Student: The target is thiamin-phosphate pyrophosphorylase from Alphaproteobacteria, an enzyme of thiamin biosynthesis.

Its sequence is: MRDKQSLPLIWLLSDARNDAQLEQALADLPRGSGFVFRHYHLSPEARRARFDTLAACARRRGHAVVLAGTQDWGADGRYGAPERLGPGLRLATAHDRAEIEAALAARADGIFLSPVFPTASHPGASTLGSAGFHALARLSSVPVIALGGMTAARARDLGWPRWGAIDGLASTKAA

The starting minibinder, 63 residues long, is: MSESERIDRMIDRMDEELWKMREALLKLIQESGGDGNDELWELLMVVMVMIEELGRIRAERRQ

Backbone model:
């Protein structure tokens, strides 16, 4: 019947901006969380080396390890646009109704729906807000992961326990 | 109405009720000031998992 594990609730996504904190952030996440390795800024060799290091850190805590990319590096799944998904856990990105529908047609196991709230990386870009997020999330027959400007406090305000962040998980220890 | 149609209507009804439970839980959490009401938050998480599982069942039935 079911041939995949339950999708993690909390997702750490990697980026150049949070790279220095990732080992500690992975150790601090609840066991069995999710990790998406992105690191688009690195050369192929450096990217593979960093992936191996962080994947080992993640797996010591039981985290799922998902790759933004198509390389066969032993990741548990893929993250990206629906046409770039592959074997294992299939995590699609989506920003509107059409992209949610594309993700479902591509047999996504979960959908990162973004951006919910404003982020420093895209100031002035439109966001879904709480009402927009909920309206779109209800369209999905697979789990939806809230992304974009998320923190633990905002997840509680949104009423959505499945969420991910680049910055918001590295900074929540100071609160 | 076919047995399959009856099952699908029941699934739709269950989905409606679970979303109502989610809304009620969220309202209670917000009325408590939005701070760490961990029991209600955990119950909200359970309800959300049930909604997700029901969605998966519905999708499988359409295959």
């Amino acid at each position: 019947m079911r041939d995949k594990q339950s999708l993690p609730l909390i997702w750490l996504l990697s980026d150049a901006r949070n790279d220095a904190q990732l080992e500690q952030a992975l150790a601090d996440l609840p066991r069995g969380s999710g990790f998406v390795f992105r690191h688009y800024h690195l050369s192929p060799e450096a990217r593979r080396a960093r992936f191996d290091t962080l994947a080992a850190c993640a797996r010591r805590r039981g985290h799922a390890v998902v790759l933004a990319g198509t390389q066969d590096w032993g990741a548990d799944g893929r993250y990206g646009a629906p046409e770039r998904l592959g074997p294992g856990l299939r995590l699609a990105t989506a920003h509107d109704r059409a992209e949610i529908e594309a993700a479902l047609a591509a047999r996504a196991d979960g959908i990162f729906l973004s951006p919910v709230f404003p982020t420093a990386s895209h100031p002035g870009a439109s966001t879904l807000g709480s009402a927009g997020f909920h309206a779109l999330a209800r369209l999905s027959s697979v789990p939806v992961i809230a992304l974009g400007g998320m923190t633990a406090a905002r997840a509680r305000d949104l009423g959505w326990p499945r969420w991910g962040a680049i910055d918001g998980l590295a900074s929540t220890k100071a609160a | 109405m076919s047995e399959s149609e009856r099952i699908d209507r029941m699934i739709d009804r269950m989905d409606e009720e679970l979303w109502k439970m989610r809304e009620a839980l969220l309202k209670l959490i917000q009325e408590s000031g939005g701070d760490g009401n961990d029991e209600l938050w955990e119950l909200l998480m359970v309800v959300m998992v049930m909604i997700e599982e029901l969605g998966r069942i519905r999708a499988e039935r359409r295959q």

Which site are we considering?

Tutor: A patch of helices, strands and loops that includes target residues S130, H134, R138, P143 and the stretch from A155 to R162. All structures and changes in binding here come from computation, not measurement.

Student: Trial 1 makes the replacements R22H and Q30R in the binder's first helix. What happens?

Tutor: The starting design has no reliable pose, so neither old residue has known partners. Predicted binding is greatly improved. H22 hydrogen-bonds to the target's G159 backbone, while R30 forms a salt bridge with D157 and hydrogen-bonds to its backbone and to S130. These bonds probably fix the helix in place, though the credit cannot be divided. Both replacements carry forward into the reference, the best design so far, on which each trial builds.

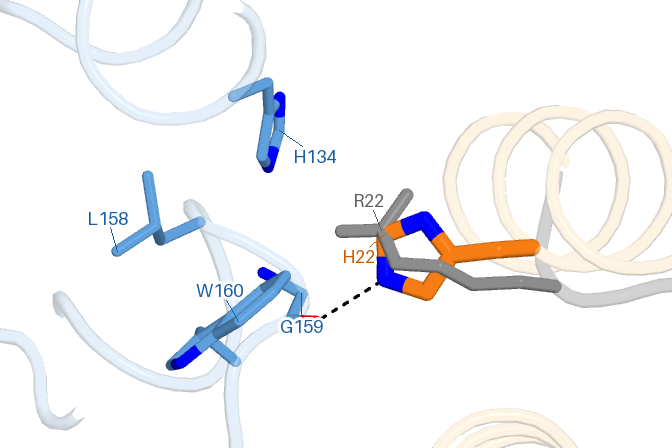
R22H beside target H134, L158, G159 and W160, with the old side chain gray, the new one orange and target residues blue. Each close-up shows one of several predicted models, with close polar atoms joined by dashes; the description keeps to bonds found in a majority of the models.

Student: What about trial 2, R30Q with E52S?

Tutor: R30 holds target S130 and D157, while E52, in the second helix, rests on P143 and pairs with R162. The combination is predicted to be very damaging. No dependable pose remains, plausibly because two salt bridges go at once.

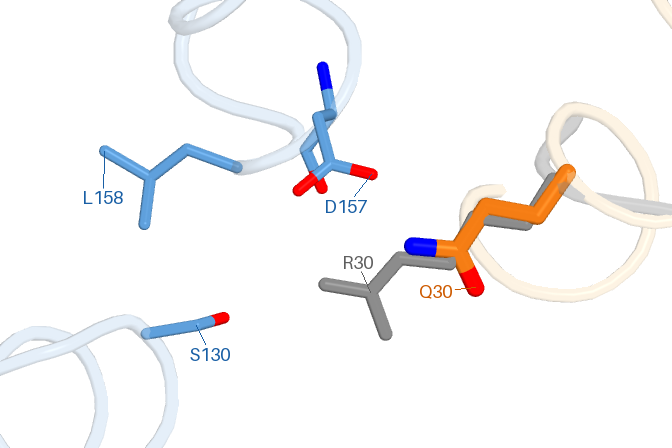
R30Q overlaid on the reference pose, with target S130, D157 and L158.

Student: And G55I, in trial 3?

Tutor: G55, in the second helix, only grazes target S141. Predicted binding is reduced. Isoleucine packs against S141, but binder E16 loses its salt bridge to target R138, so the added bulk may nudge the binder out of register.

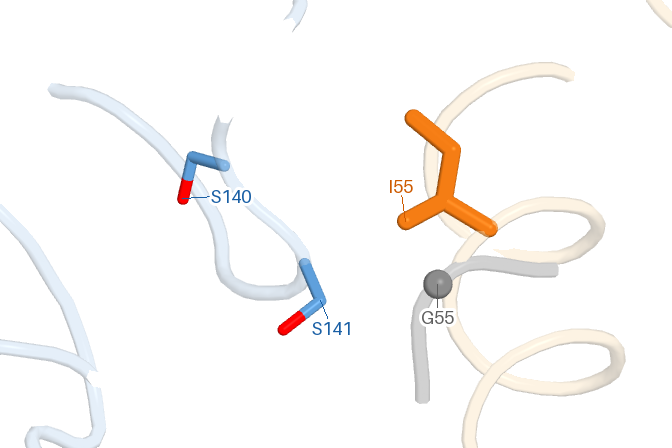
G55I with target S140 and S141.

Student: Trial 4 pairs R30I with N37Y. How does it fare?

Tutor: R30 bonds to target S130 and D157, and N37, in the binder's loop, hydrogen-bonds to target R156. Predicted binding is sharply reduced, and the placement becomes uncertain. Isoleucine cannot supply arginine's polar bonds, although the tyrosine may also contribute.

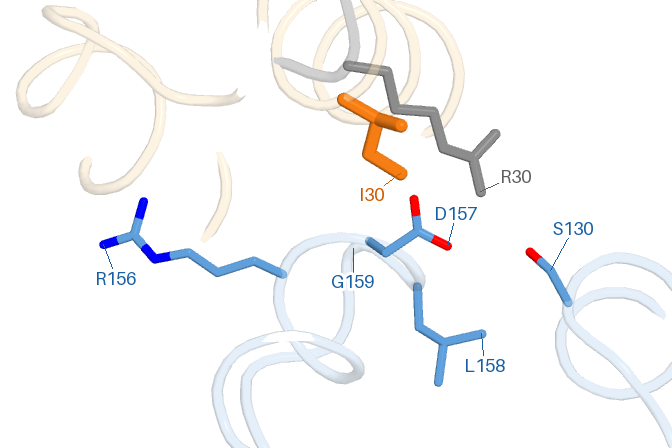
R30I overlaid on the reference pose, with target S130 and R156 to G159.

Student: What do R30H and W41E do in trial 5?

Tutor: Besides R30's bonds, this involves W41 of the second helix, which covers target A155, R156, G159, W160 and P161. The pair is predicted to be highly damaging, leaving no clear pose. Histidine is shorter than arginine and mostly neutral, and glutamate lacks tryptophan's broad ring, so either could be responsible.

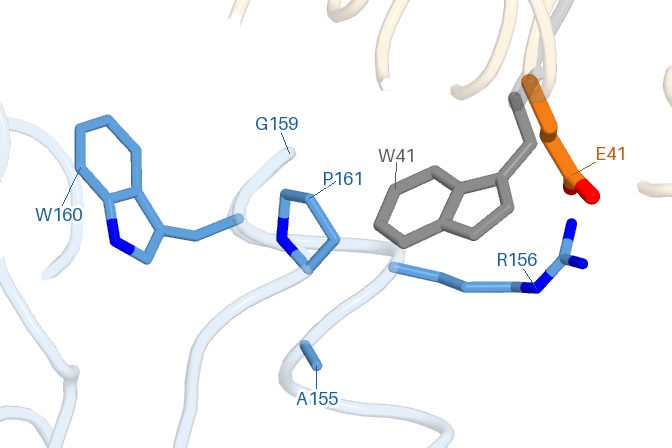
W41E overlaid on the reference pose, with target A155, R156 and G159 to P161.

Student: Trial 6 is E16Y alone. What follows?

Tutor: E16, in the first helix, forms a salt bridge with target R138. Predicted binding is greatly reduced. Tyrosine finds no lasting partner, which suggests that the charge pairing matters in this reference.

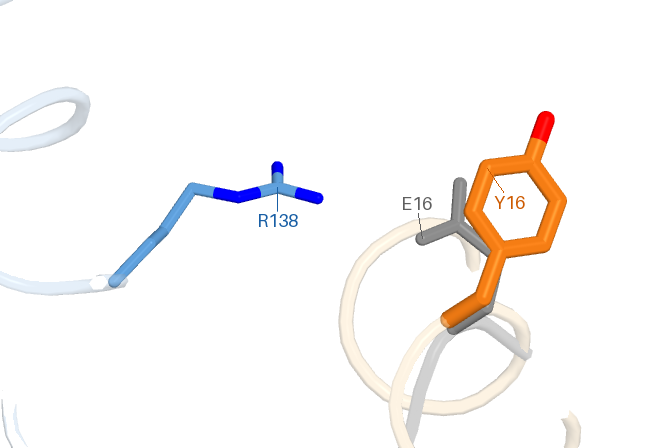
E16Y with target R138.

Student: And trial 7, V49R?

Tutor: V49, in the second helix, has no consistent contact with the target. The replacement is predicted to be advantageous. Arginine has none either, so contacts do not explain the gain. R49 joins the reference.

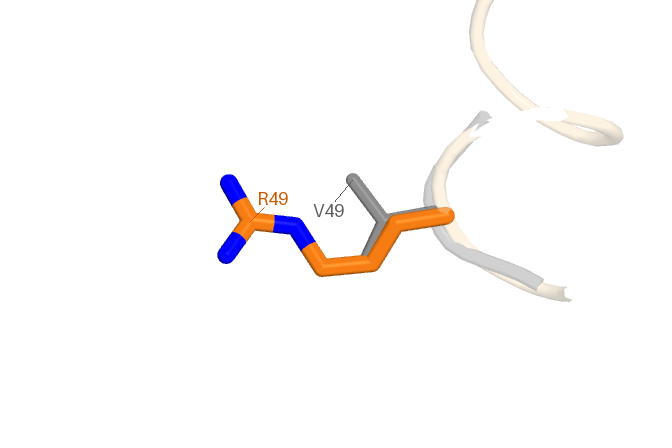
V49R, with no target residue near enough to draw.

Student: Trial 8 combines H22Q, L26M and E52D. What is the result?

Tutor: H22 touches target H134 and G159, nearby L26 lies against L158 and G159, and E52 meets P143 and R162. Predicted binding is reduced. The binder sits differently, with Q22 bonding to target A152 and R156, M26 against A152, and D52 against L9 and P161 while still pairing with R162. These new contacts apparently fail to compensate for the old arrangement.

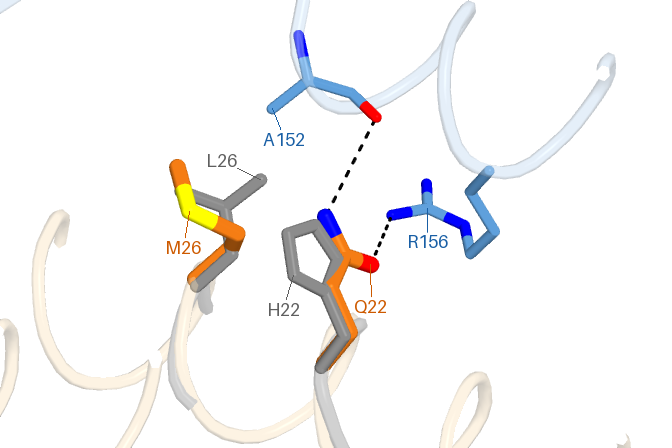
H22Q and L26M with target A152 and R156, the reference overlaid on the variant's pose.

Student: What about L26N by itself, in trial 9?

Tutor: L26 provides nonpolar packing against target L158 and G159. This one is predicted to be severely damaging. The pose changes, and N26 merely brushes target A152. A small polar amide probably cannot stand in for leucine on that surface.

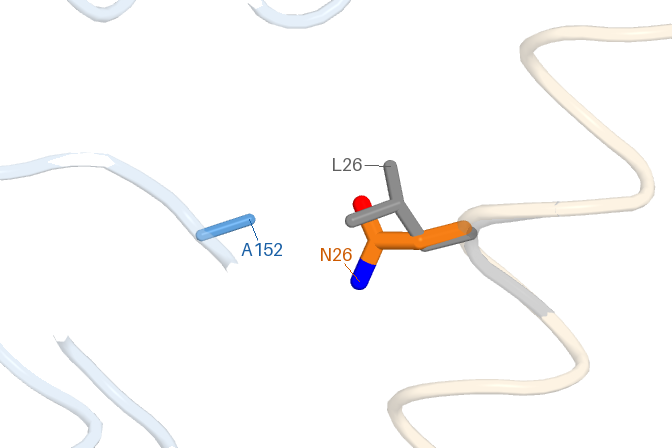
L26N with target A152, the reference overlaid on the variant's pose.

Student: Trial 10 brings R30G, L44F and R56K. How do they do?

Tutor: R30 bonds to target S130 and D157; in the second helix, L44 rests on G159 and P161, and R56 skims S141. Predicted binding is much reduced, with no settled pose. Glycine removes R30's bonds and may loosen the helix, while phenylalanine could crowd the target loop.

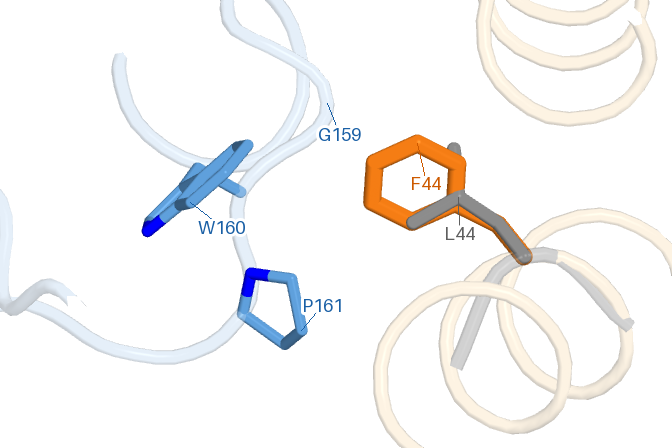
L44F overlaid on the reference pose, with target G159, W160 and P161.

Student: And D15W, W19D and A59M in trial 11?

Tutor: D15 and A59 lightly touch target R138 and S141 respectively, whereas W19, in the first helix, packs against R138 and W160. The set is predicted to be very damaging, and the binder cannot be placed reliably. Losing W19's ring is a plausible cause, but it is not isolated.

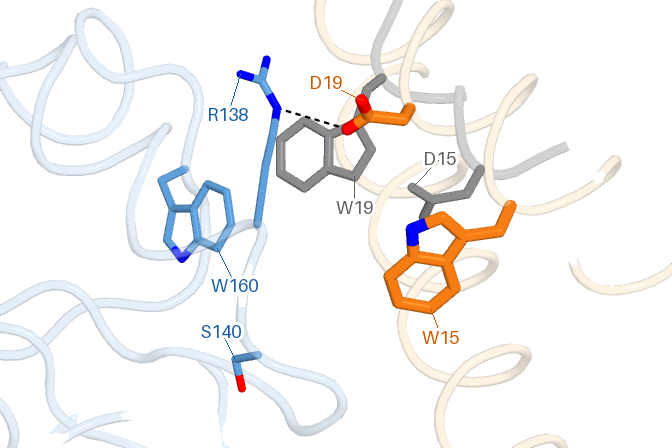
W19D and D15W with target R138, S140 and W160.

Student: What does K27S do in trial 12?

Tutor: K27, in the first helix, has no stable target partner. The replacement is predicted to be tolerated, with binding essentially unchanged. Serine has no partner either, consistent with a position outside the interface. The reference keeps K27.

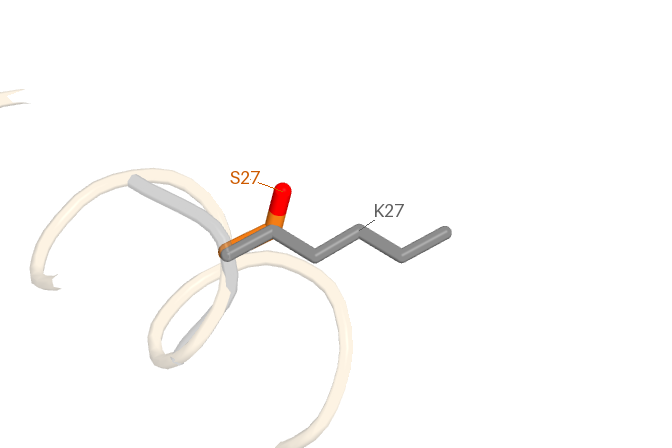
K27S, with no target residue near enough to draw.

Student: Trial 13 has G34Q, W41E and E52D. What happens?

Tutor: The backbone of G34, in the loop, bonds to target R156; W41 covers R156 and G159 to P161; E52 meets P143 and R162. Predicted binding is strongly reduced. In an altered pose, Q34 makes no lasting contact, E41 pairs with target R61, and D52 touches L9 and keeps R162. A new salt bridge seems a poor exchange for aromatic packing, though all three replacements may matter.

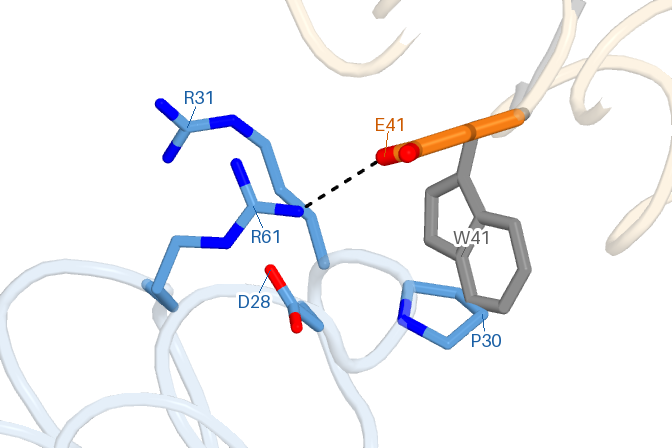
W41E with target D28, P30, R31 and R61, the reference overlaid on the variant's pose.

Student: How about L44M, M45T and M48V in trial 14?

Tutor: These second-helix residues face one target loop: L44 touches G159 and P161, M45 touches P161, and M48 touches W160 and P161. Predicted binding is improved, and all three enter the reference. M44 retains only G159, while T45 and V48 keep their predecessors' partners. Elsewhere, binder W41 gains target A155, L26 loses G159, and R49 hydrogen-bonds to S6 while approaching the like-charged R162. The helix may settle better, but no single replacement can take the credit.

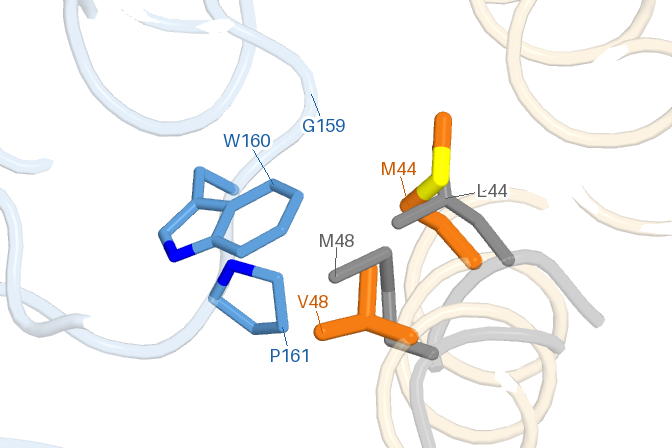
M48V and L44M with target G159, W160 and P161.

Student: Trial 15 makes L26N, S32T and R56H. With what effect?

Tutor: L26 packs against target L158, S32 has no regular partner, and R56 lies near the similarly charged K4. The trio is predicted to be highly damaging. The binder shifts, with H56 bonding to target H134 and touching A137, R138 and W160, while N26 and T32 hold nothing. Given trial 9, L26N may be enough to explain it.

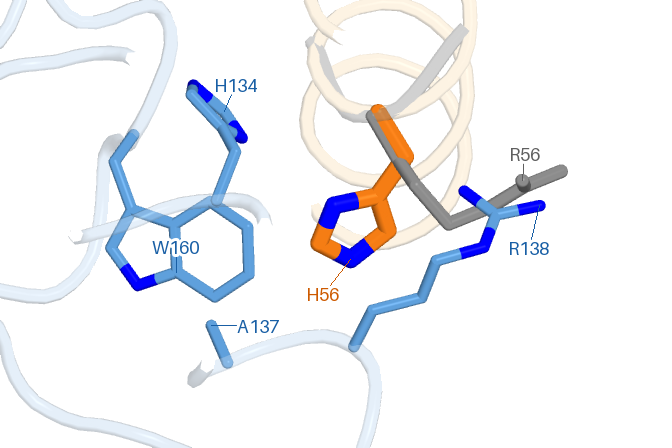
R56H with target H134, A137, R138 and W160, the reference overlaid on the variant's pose.

Student: And trial 16, with N37M, E52R and E53R?

Tutor: N37 now just brushes target R156, E52 meets P143 and R162, and E53 has no steady partner. Predicted binding is greatly reduced, and no convincing pose emerges. Reversing E52's charge probably turns attraction to R162 into repulsion, though the other replacements may contribute.

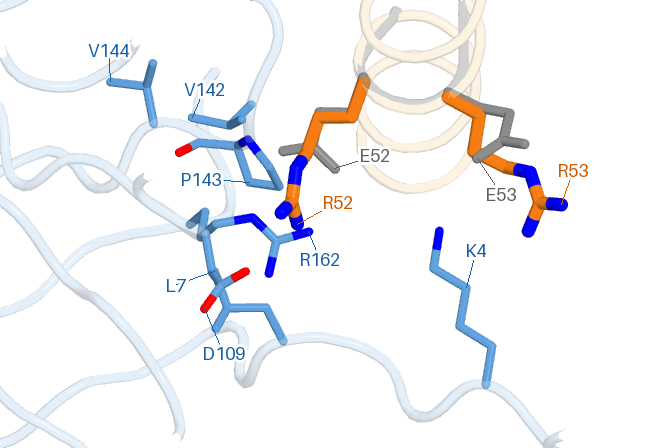
E52R and E53R overlaid on the reference pose, with target residues including K4, P143 and R162.

Student: Which design is best overall?

Tutor: The one from trial 14, carrying R22H, Q30R, L44M, M45T, M48V and V49R. Its predicted binding is greatly improved over the start, and its interface is modelled with confidence.

Its sequence is: MSESERIDRMIDRMDEELWKMHEALLKLIRESGGDGNDELWELMTVVVRMIEELGRIRAERRQ

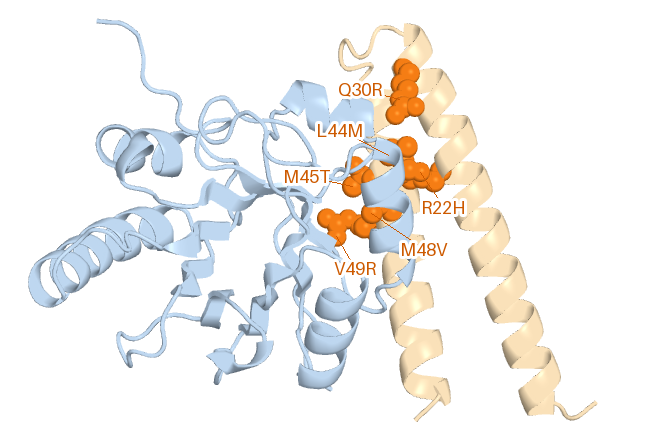
The final complex, with the target pale blue, the binder pale orange and side chains that differ from the start as orange spheres.

Student: So what does this target want from a binder?

Tutor: The predictions favor a largely nonpolar center: aromatic W19 against target R138 and W160, aliphatic L26 against L158, and aromatic W41 with M44, T45 and V48 over the G159 to P161 loop. Around it they favor matched polar groups: H22 bonding to the target's G159 backbone, a long, positive R30 reaching S130 and D157, and acidic D38 and E52 opposite R156 and R162. Arginine is preferred to valine at binder position 49, and glutamate to tyrosine at 16, although E16's salt bridge is not among the final contacts.

They disfavor asparagine at 26 and isoleucine's bulk at 55. They also argue against removing W19, R30, W41 or E52, though that evidence comes only from combined replacements.